# A nanobody against a DUF4031 protein, swap by swap

A tryptophan is the most distinctive residue of this site on a DUF4031 domain-containing protein. It projects from a helix toward the nanobody, or VHH, that serves as the binder.

Target sequence: MIYVDTVRHYPSCKLLYKYWCHLATDGDLEELHTFAAQLGLKRSWFQPSHSGRFPHYDLVPSKRELALQLGAVAVDPVELMRVCYPDTWKVVTAGSERSAARE

Starting binder: QVQLQESGGGLVQAGGSLRLSCTASGRTSNIIKMGWFRQAPGKDREFVAAIMRNGYIIDNAGSVKGRFTISRDNAKNTVYLQMNSLKPEDTAVYYCAARARRSPTSREYPDYWGQGTQVTVSS

A model of the two together, with the target as the first chain:
Amino acid sequence: MIYVDTVRHYPSCKLLYKYWCHLATDGDLEELHTFAAQLGLKRSWFQPSHSGRFPHYDLVPSKRELALQLGAVAVDPVELMRVCYPDTWKVVTAGSERSAARE
Amino acid sequence: QVQLQESGGGLVQAGGSLRLSCTASGRTSNIIKMGWFRQAPGKDREFVAAIMRNGYIIDNAGSVKGRFTISRDNAKNTVYLQMNSLKPEDTAVYYCAARARRSPTSREYPDYWGQGTQVTVSS
């Protein structure tokens, strides 16, 4: 699944563009890279998960609109973290009874 | 409909190493998270580490920090737990767990469990 979050204003950003959102996946990174190429992003713009960062591309608003047209799912930033970069699994350790109900 | 098969458990002396493997089979295309829990006799099951299909790593910073490394081979649907500098306190049954993709608001709990593999660390 390919996700985009909400556009935020980064007034201290040193680039020409000051408005950005994130493009991410909960699945294979090659799927994300293929999707990003359809948006005209270079592979070298990918932000890997090393050093406490999560794997993503940054999008300007026009690229976000194209991503939505190509089938990316809009989420808020909290939902993005929850689906792509969860903090822990022990919050759900009581889930065995709920797993049995998952038919 | 996913089966998890663990391997690599056994008996090892303190200070030694083991590598656990878990391979997912069946309808694995929706599996987005795989990882490890452990349970020592008389204790609650404890989260050890997990890795997302996208490569993002989640670990328990407490008892295993710096000694255990999780990795993933998506082509083989396999996750590995490299356990170094093993201590008698690491003695437990180690369970592979997996989670399928859900909606962004869904609760975080495993969908599938392996049968477990025994790890015994002698002093």

All structures and outcomes here are computed predictions about the interface, not measurements. Numbering runs sequentially along each chain, without an antibody scheme.

At the start, target Trp89 lies among the binder's framework residues Phe37 and Phe47 and side chains from all three binding loops, the CDRs. CDR2 also meets the target segment from Thr25 to Leu29, while CDR3 reaches the helix bearing target Arg82. Each mutant is compared with its parent, the best design so far.

## N54K and R101L

The predicted interaction of this mutant loses much of the parent's strength, and no reliable pose emerges. In the parent, CDR2 Asn54 hydrogen-bonds to the backbone of target Thr25 and Cys84, and CDR3 Arg101 forms a salt bridge with target Asp26. Lysine lacks the short amide and leucine lacks the charge, so either swap could be responsible.

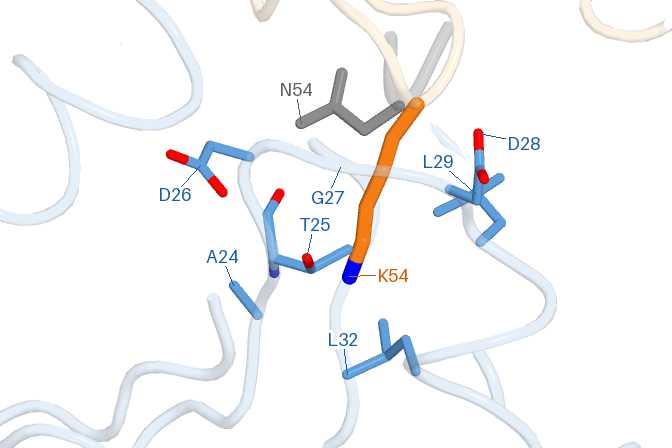
N54K laid onto the parent's pose near target Thr25 to Leu29, with the old side chain gray, the new one orange and target residues blue. Here and below, any dashes link polar atoms that lie close in one sampled model; a bond that most other predictions lack is treated as absent in the text.

## G35F and R107Y

Here G35F and R107Y are examined. Predicted binding is greatly diminished, and the complex cannot be placed with confidence. CDR1 Gly35 only grazes target Trp89 in the parent, as CDR3 Arg107 grazes target Arg82. Light contact need not mean spare room, and a ring replacing glycine may crowd the tryptophan.

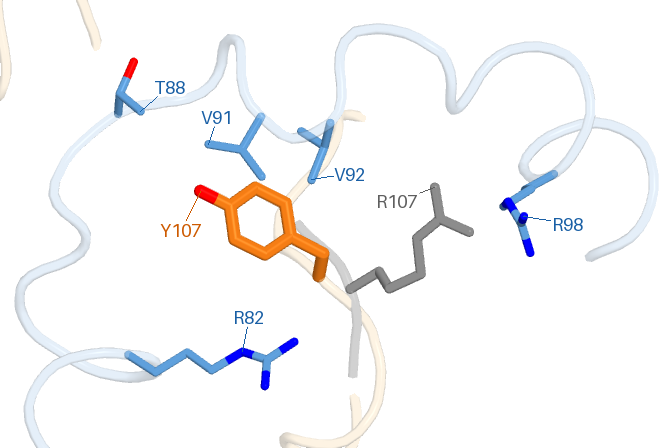
R107Y laid onto the parent's pose near target Arg82, Thr88 and Val92.

## K33Q

With K33Q, the modelled association seems to improve. This CDR1 position rests against target Trp89 before and after, so a neutral amide may simply suit the ring's surroundings better than a charged amine. Elsewhere, binder Met52 gains contact with target Asp26 and binder Arg107 pairs with target Glu79, although binder Ser106 loses its backbone bond to target Arg82. This mutant becomes the parent.

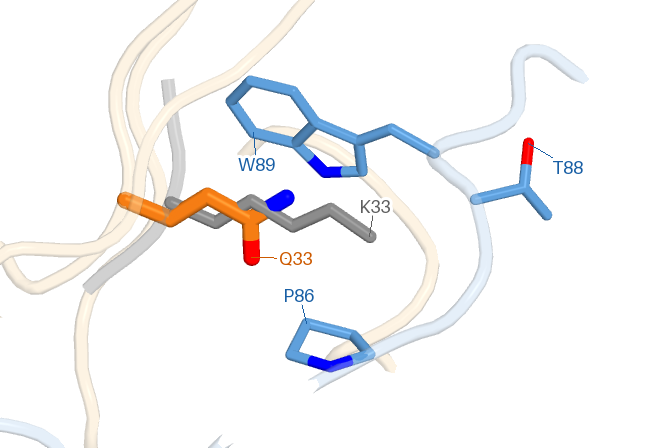
K33Q beside target Pro86, Thr88 and Trp89.

## I32L and A97I

The interaction made by this mutant is predicted to be far weaker than the parent's, with no dependable pose. In the parent, CDR1 Ile32 touches target Asp26 and CDR3 Ala97 lies against target Trp89. The first swap only moves a branch, whereas the second adds bulk beside the indole ring, making crowding a plausible but unproven cause.

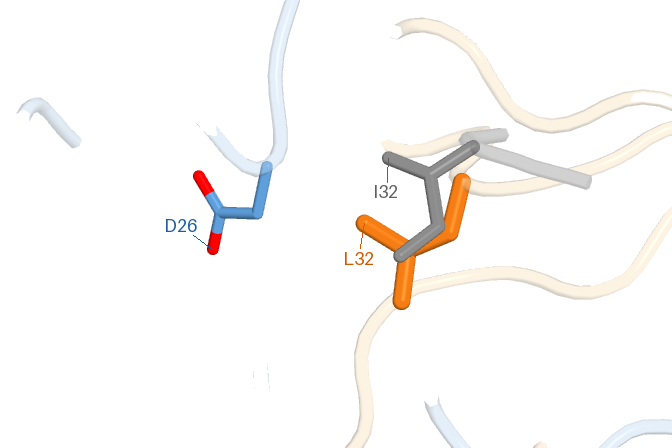
I32L beside target Asp26.

## R53S, Y56F and R101S

Here R53S and Y56F in CDR2 are combined with R101S. Computed binding falls sharply. The serines forfeit the salt bridges from binder Arg53 to target Asp28 and from binder Arg101 to target Asp26, while the new Phe56 still meets target Tyr85. Leaving an acidic loop without its positive partners is a likely cost.

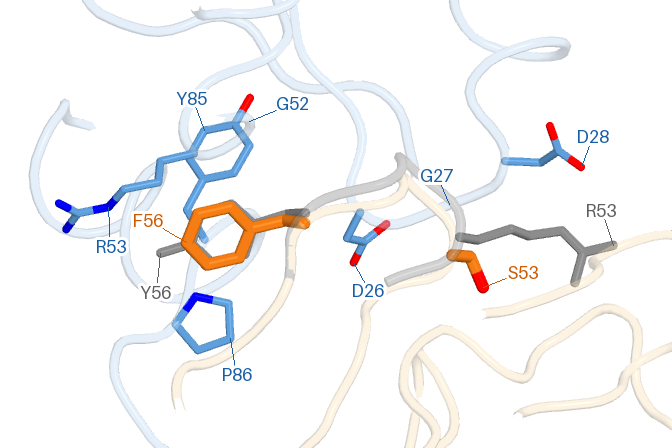
Y56F and R53S near target Asp26, Gly27, Asp28, Tyr85 and Pro86.

## N54F, A97L and P110F

With these swaps, the predicted association deteriorates severely, and the pose becomes uncertain. Phenylalanine cannot reproduce the side-chain hydrogen bonds of binder Asn54. Ala97 and Pro110 of CDR3 already touch target Trp89, so larger hydrophobic groups may take up space that the ring needs.

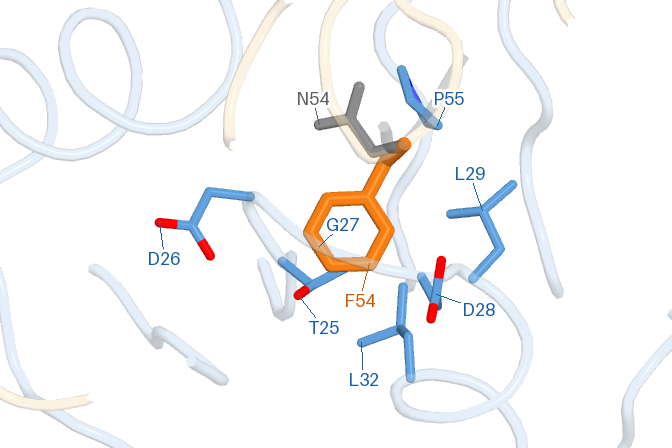
N54F laid onto the parent's pose near target Thr25, Gly27, Leu29 and Pro55.

## Y109T

The modelled interaction of the Y109T mutant keeps roughly the parent's strength. CDR3 Tyr109 lies against target Lys90 and Val92, and threonine retains only the valine contact. The bridge from binder Arg107 to target Glu79 also disappears, suggesting that neither it nor the aromatic ring is essential. The parent is retained.

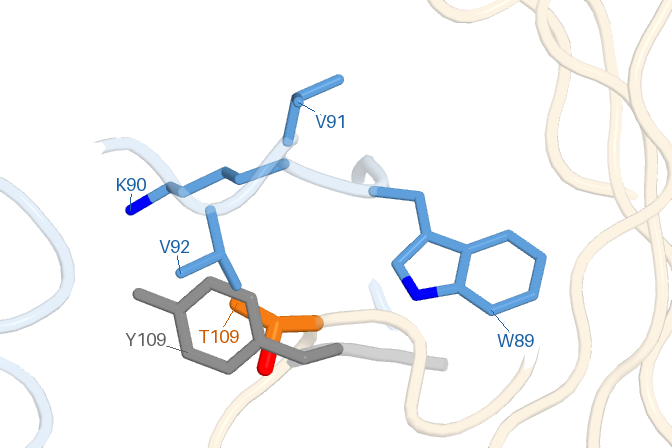
Y109T near target Trp89, Lys90 and Val92.

## Y56V and Y109T

Here Y109T is examined together with Y56V. Predicted binding is enhanced. The compact Val56 keeps the tyrosine's contacts with target Phe54 and Tyr85 and adds target Pro55, while binder Thr109 only brushes the surface. The pose shifts, bringing framework Phe37 against target Val92 and Phe47 against target Lys90.

Since Y109T alone changes little, the gain probably comes from the valine or from the pairing, perhaps by letting the binder settle differently. Both swaps are carried forward.

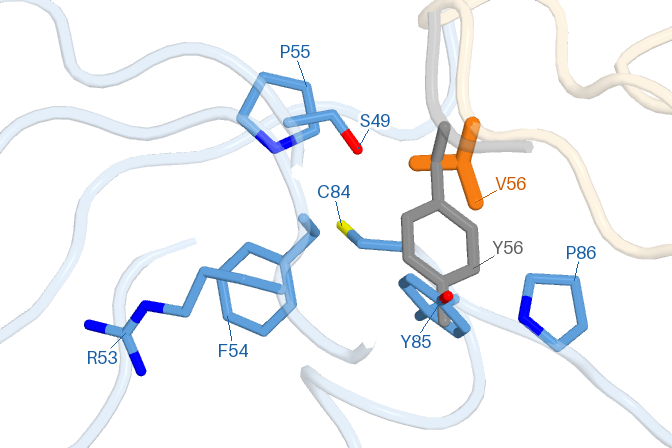
Y56V among target Phe54, Pro55 and Tyr85.

## Q33W and R107W

With Q33W and R107W, the computed association seems to deteriorate badly, leaving no trustworthy pose. In the parent, Gln33 adjoins target Trp89, and Arg107 has no lasting partner. Aromatic rings can stack when space permits, but here a new indole may obstruct the target's tryptophan or disturb CDR3.

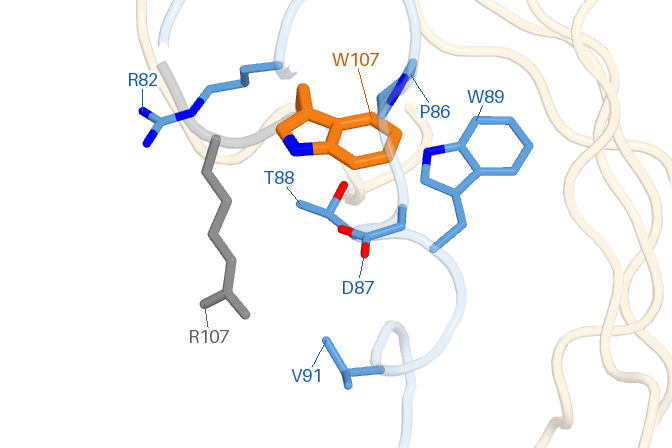
R107W laid onto the parent's pose near target Arg82, Thr88 and Trp89.

## P110V

The predicted interaction of the P110V mutant loses strength against the parent. Binder Pro110 lies on target Trp89, whereas valine finds no consistent contact. The binder shifts, and its framework phenylalanines lose target Val92 and Lys90. Proline probably provides both a small nonpolar surface and a backbone restraint that holds CDR3 in place.

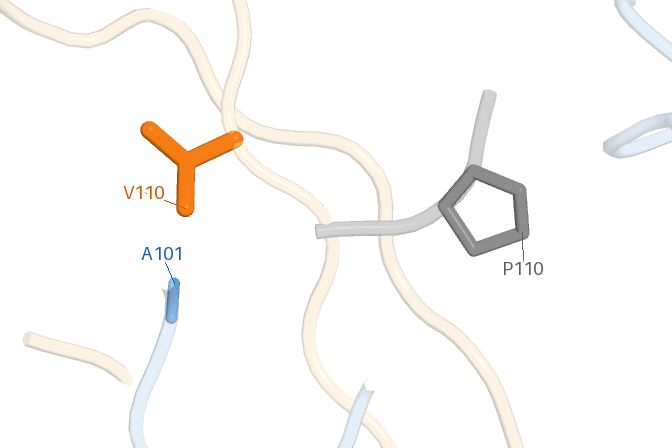
P110V near target Ala101, with the parent laid onto the new pose.

## I32L, I58V and E108Q

Here I32L, I58V and E108Q, one in each CDR, are examined. Binding is predicted to be enhanced. Binder Leu32 keeps the contact with target Asp26, and the shorter Val58 trades target Pro86, Asp87 and Lys90 for Tyr85. Binder Gln108 preserves the backbone hydrogen bonds to target Thr88 and Trp89 and now also leans on target Arg82.

Binder Gln33 additionally reaches target Pro86, and binder Met52 regains target Cys84. Closer overall fit may explain the gain, though no swap can be credited alone. All three enter the parent. The tolerance of Leu32 here also points toward A97I as the cause of the earlier loss.

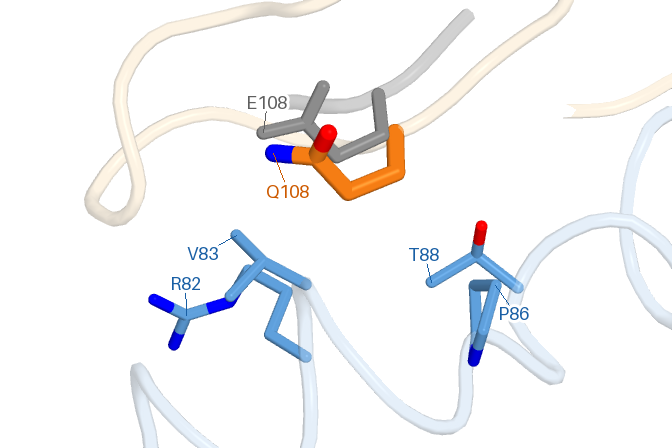
E108Q near target Arg82, Val83, Pro86 and Thr88.

## R101K

With R101K, the modelled association seems to deteriorate. Binder Arg101 touches target Met1 and forms a salt bridge with target Asp26, and lysine sustains neither. Positive charge alone appears insufficient: arginine's longer reach and flat, hydrogen-bonding guanidinium group probably matter.

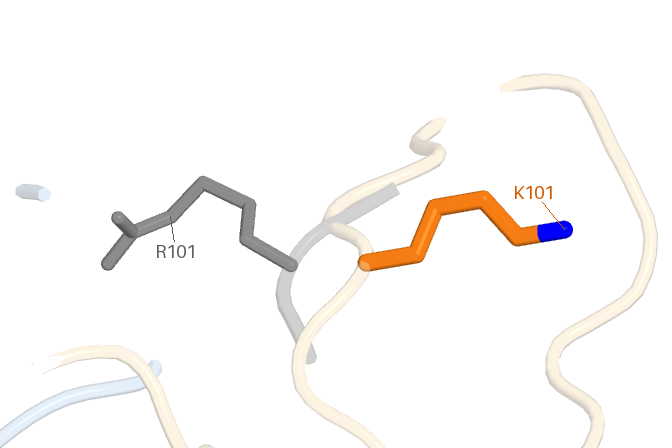
R101K, with the parent laid onto the new pose and no target residue close enough to draw.

## V58I, R107L and Q108E

The interaction made by this mutant loses a great deal of predicted strength. Binder Ile58 returns to target Pro86 and Asp87, while Glu108 lacks the glutamine's backbone bonds and its contact with target Arg82. Binder Leu107 picks up target Arg82 and Thr88, apparently without compensating. Two of the swaps undo earlier ones, but the accompanying leucine prevents a clean assignment.

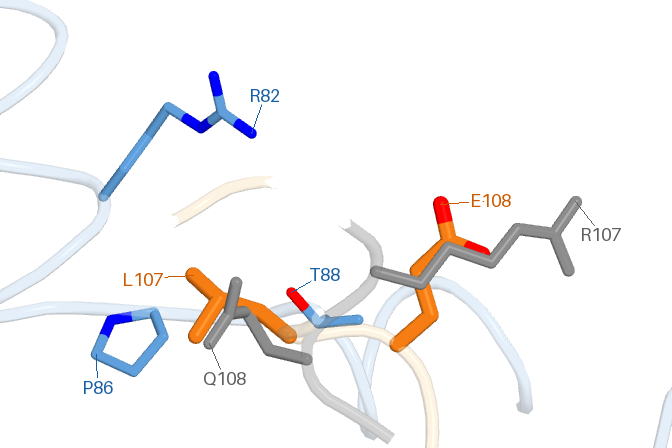
Q108E and R107L near target Arg82, Pro86 and Thr88, with the parent laid onto the new pose.

## R53F and N54Q

Here the adjacent swaps R53F and N54Q are examined. Expected binding is greatly diminished, and no pose is well supported. Phenylalanine cannot replace the bridge from binder Arg53 to target Asp28. Glutamine keeps the amide of Asn54, but its extra methylene may carry that group out of register with the target backbone.

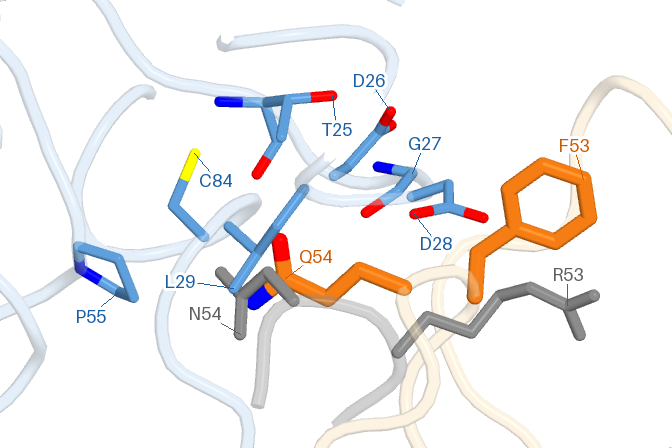
N54Q and R53F near target Thr25, Gly27, Asp28 and Cys84.

## Q33K, G35D and T105S

With these swaps, the predicted association worsens greatly and the binder has no settled placement. In the parent, Gln33 touches target Pro86 and Trp89, Gly35 skims that tryptophan, and CDR3 Thr105 meets target Glu79. Burying charges beside the indole may be costly, consistent with the earlier preference for glutamine over lysine.

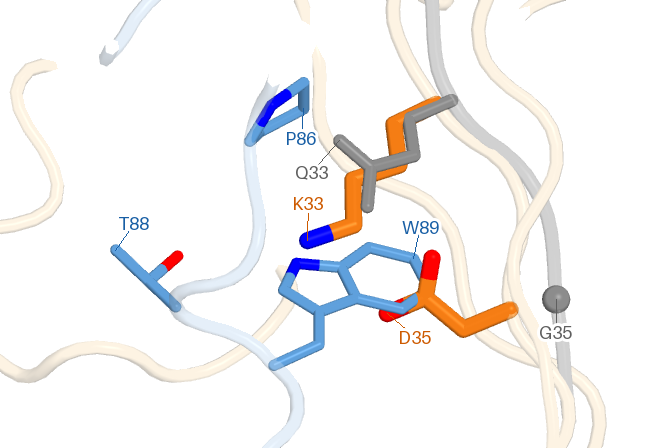
Q33K and G35D laid onto the parent's pose near target Pro86, Thr88 and Trp89.

## R99F, S106N and P110V

The computed interaction of this CDR3 mutant is far weaker than the parent's, and its geometry is unresolved. The parent's Arg99 lightly touches target Val83, Pro86 and Trp89, and its Ser106 grazes target Arg82. P110V is already unfavorable alone, but the contacts do not show what the other swaps add.

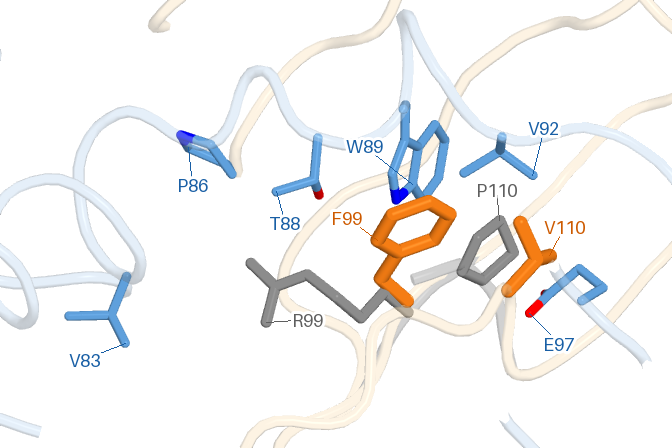
R99F and P110V laid onto the parent's pose near target Val83, Trp89 and Val92.

## Q33R

Here Q33R is examined. Predicted binding is diminished by it. Arginine keeps the contacts with target Pro86 and Trp89 and even adds hydrogen bonds to target Thr88 and the backbone of target Arg82, while binder Thr105 loses target Glu79. These contacts do not readily explain the loss. As with lysine, stripping water from a charge here may cost more than it returns.

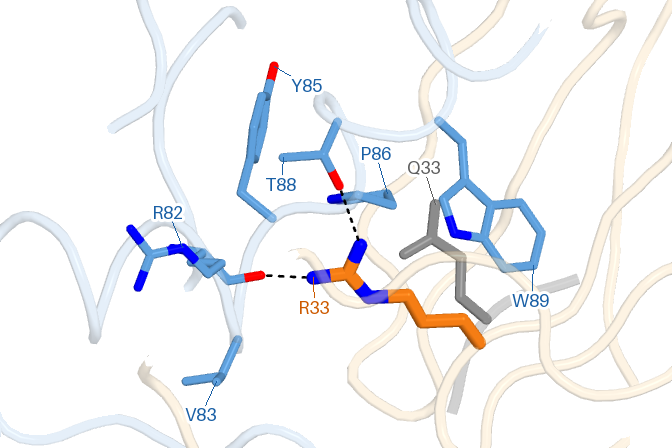
Q33R among target Arg82, Pro86, Thr88 and Trp89.

## R53N

With R53N, the modelled association deteriorates steeply. Asparagine still touches target Gly27, but the salt bridge to target Asp28 is gone. In CDR3, Pro104 also loses its packing against target Val75, Glu79 and Val83. This lone swap suggests that binder Arg53 both pairs with the acid and steadies the wider interface.

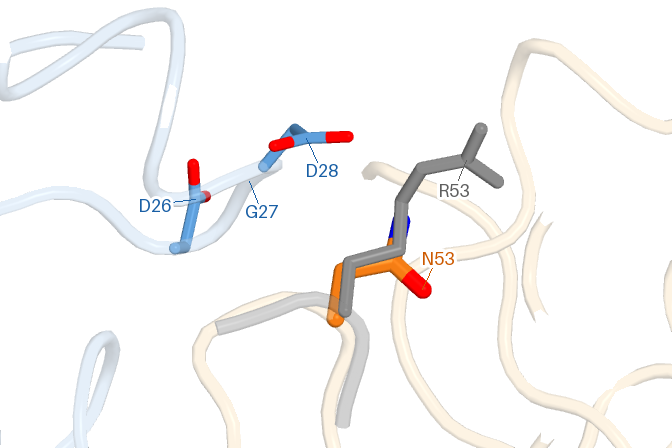
R53N beside target Asp26, Gly27 and Asp28.

## L32M, R101N and P104T

The predicted interaction of this mutant falls far below the parent's strength. Binder Met32 still meets target Asp26, but Asn101 scarcely reaches that acid. Binder Thr104 loses the proline's contacts with target Val75, Glu79 and Val83 and its backbone bond to target Arg82. Binder Arg107 also approaches that arginine, so repulsion may compound the losses.

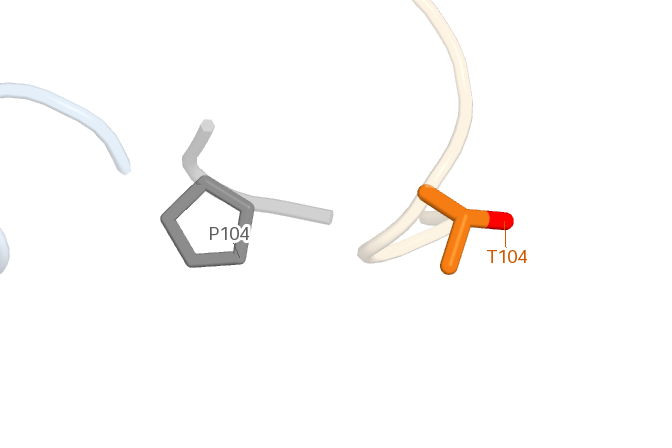
P104T, with the parent laid onto the new pose and no target residue close enough to draw.

## The resulting design and its site

The best design carries I32L, K33Q, Y56V, I58V, E108Q and Y109T. It is predicted to bind far better than the starting nanobody, with a confidently modelled interface.

Final binder: QVQLQESGGGLVQAGGSLRLSCTASGRTSNILQMGWFRQAPGKDREFVAAIMRNGVIVDNAGSVKGRFTISRDNAKNTVYLQMNSLKPEDTAVYYCAARARRSPTSRQTPDYWGQGTQVTVSS

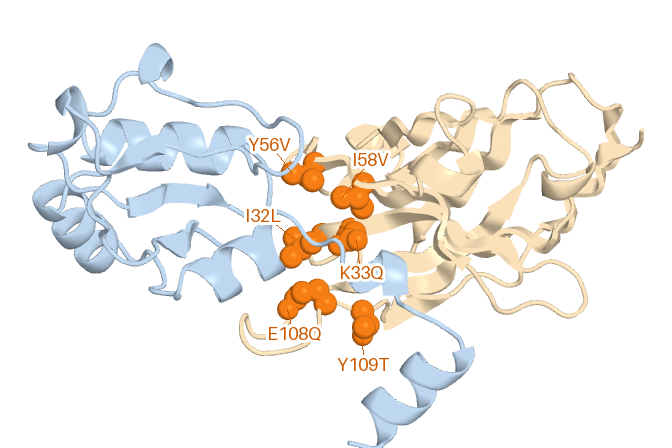
The whole final complex, with the target pale blue, the binder pale orange and side chains that differ from the start as orange spheres.

Around target Trp89, the predictions favor a largely nonpolar cradle of binder Phe37, Phe47, Ala50, Ala97 and Pro110, with neutral glutamine preferred to lysine or arginine at position 33. Gly35 and Ala97 are probably best left small, although that evidence comes only from combined swaps.

At the target's acidic loop, they favor binder Arg53 facing Asp28 and binder Arg101 facing Asp26, with the short amide of binder Asn54 bonding to the target backbone. Compact valines at binder positions 56 and 58 suit the surface around target Tyr85, while binder Pro104 and Gln108 engage target Arg82 and its neighbors.

The changes to avoid, by these predictions, are adding bulk or charge beside the tryptophan, removing the interface prolines, and replacing either salt-bridging arginine, even with lysine at position 101.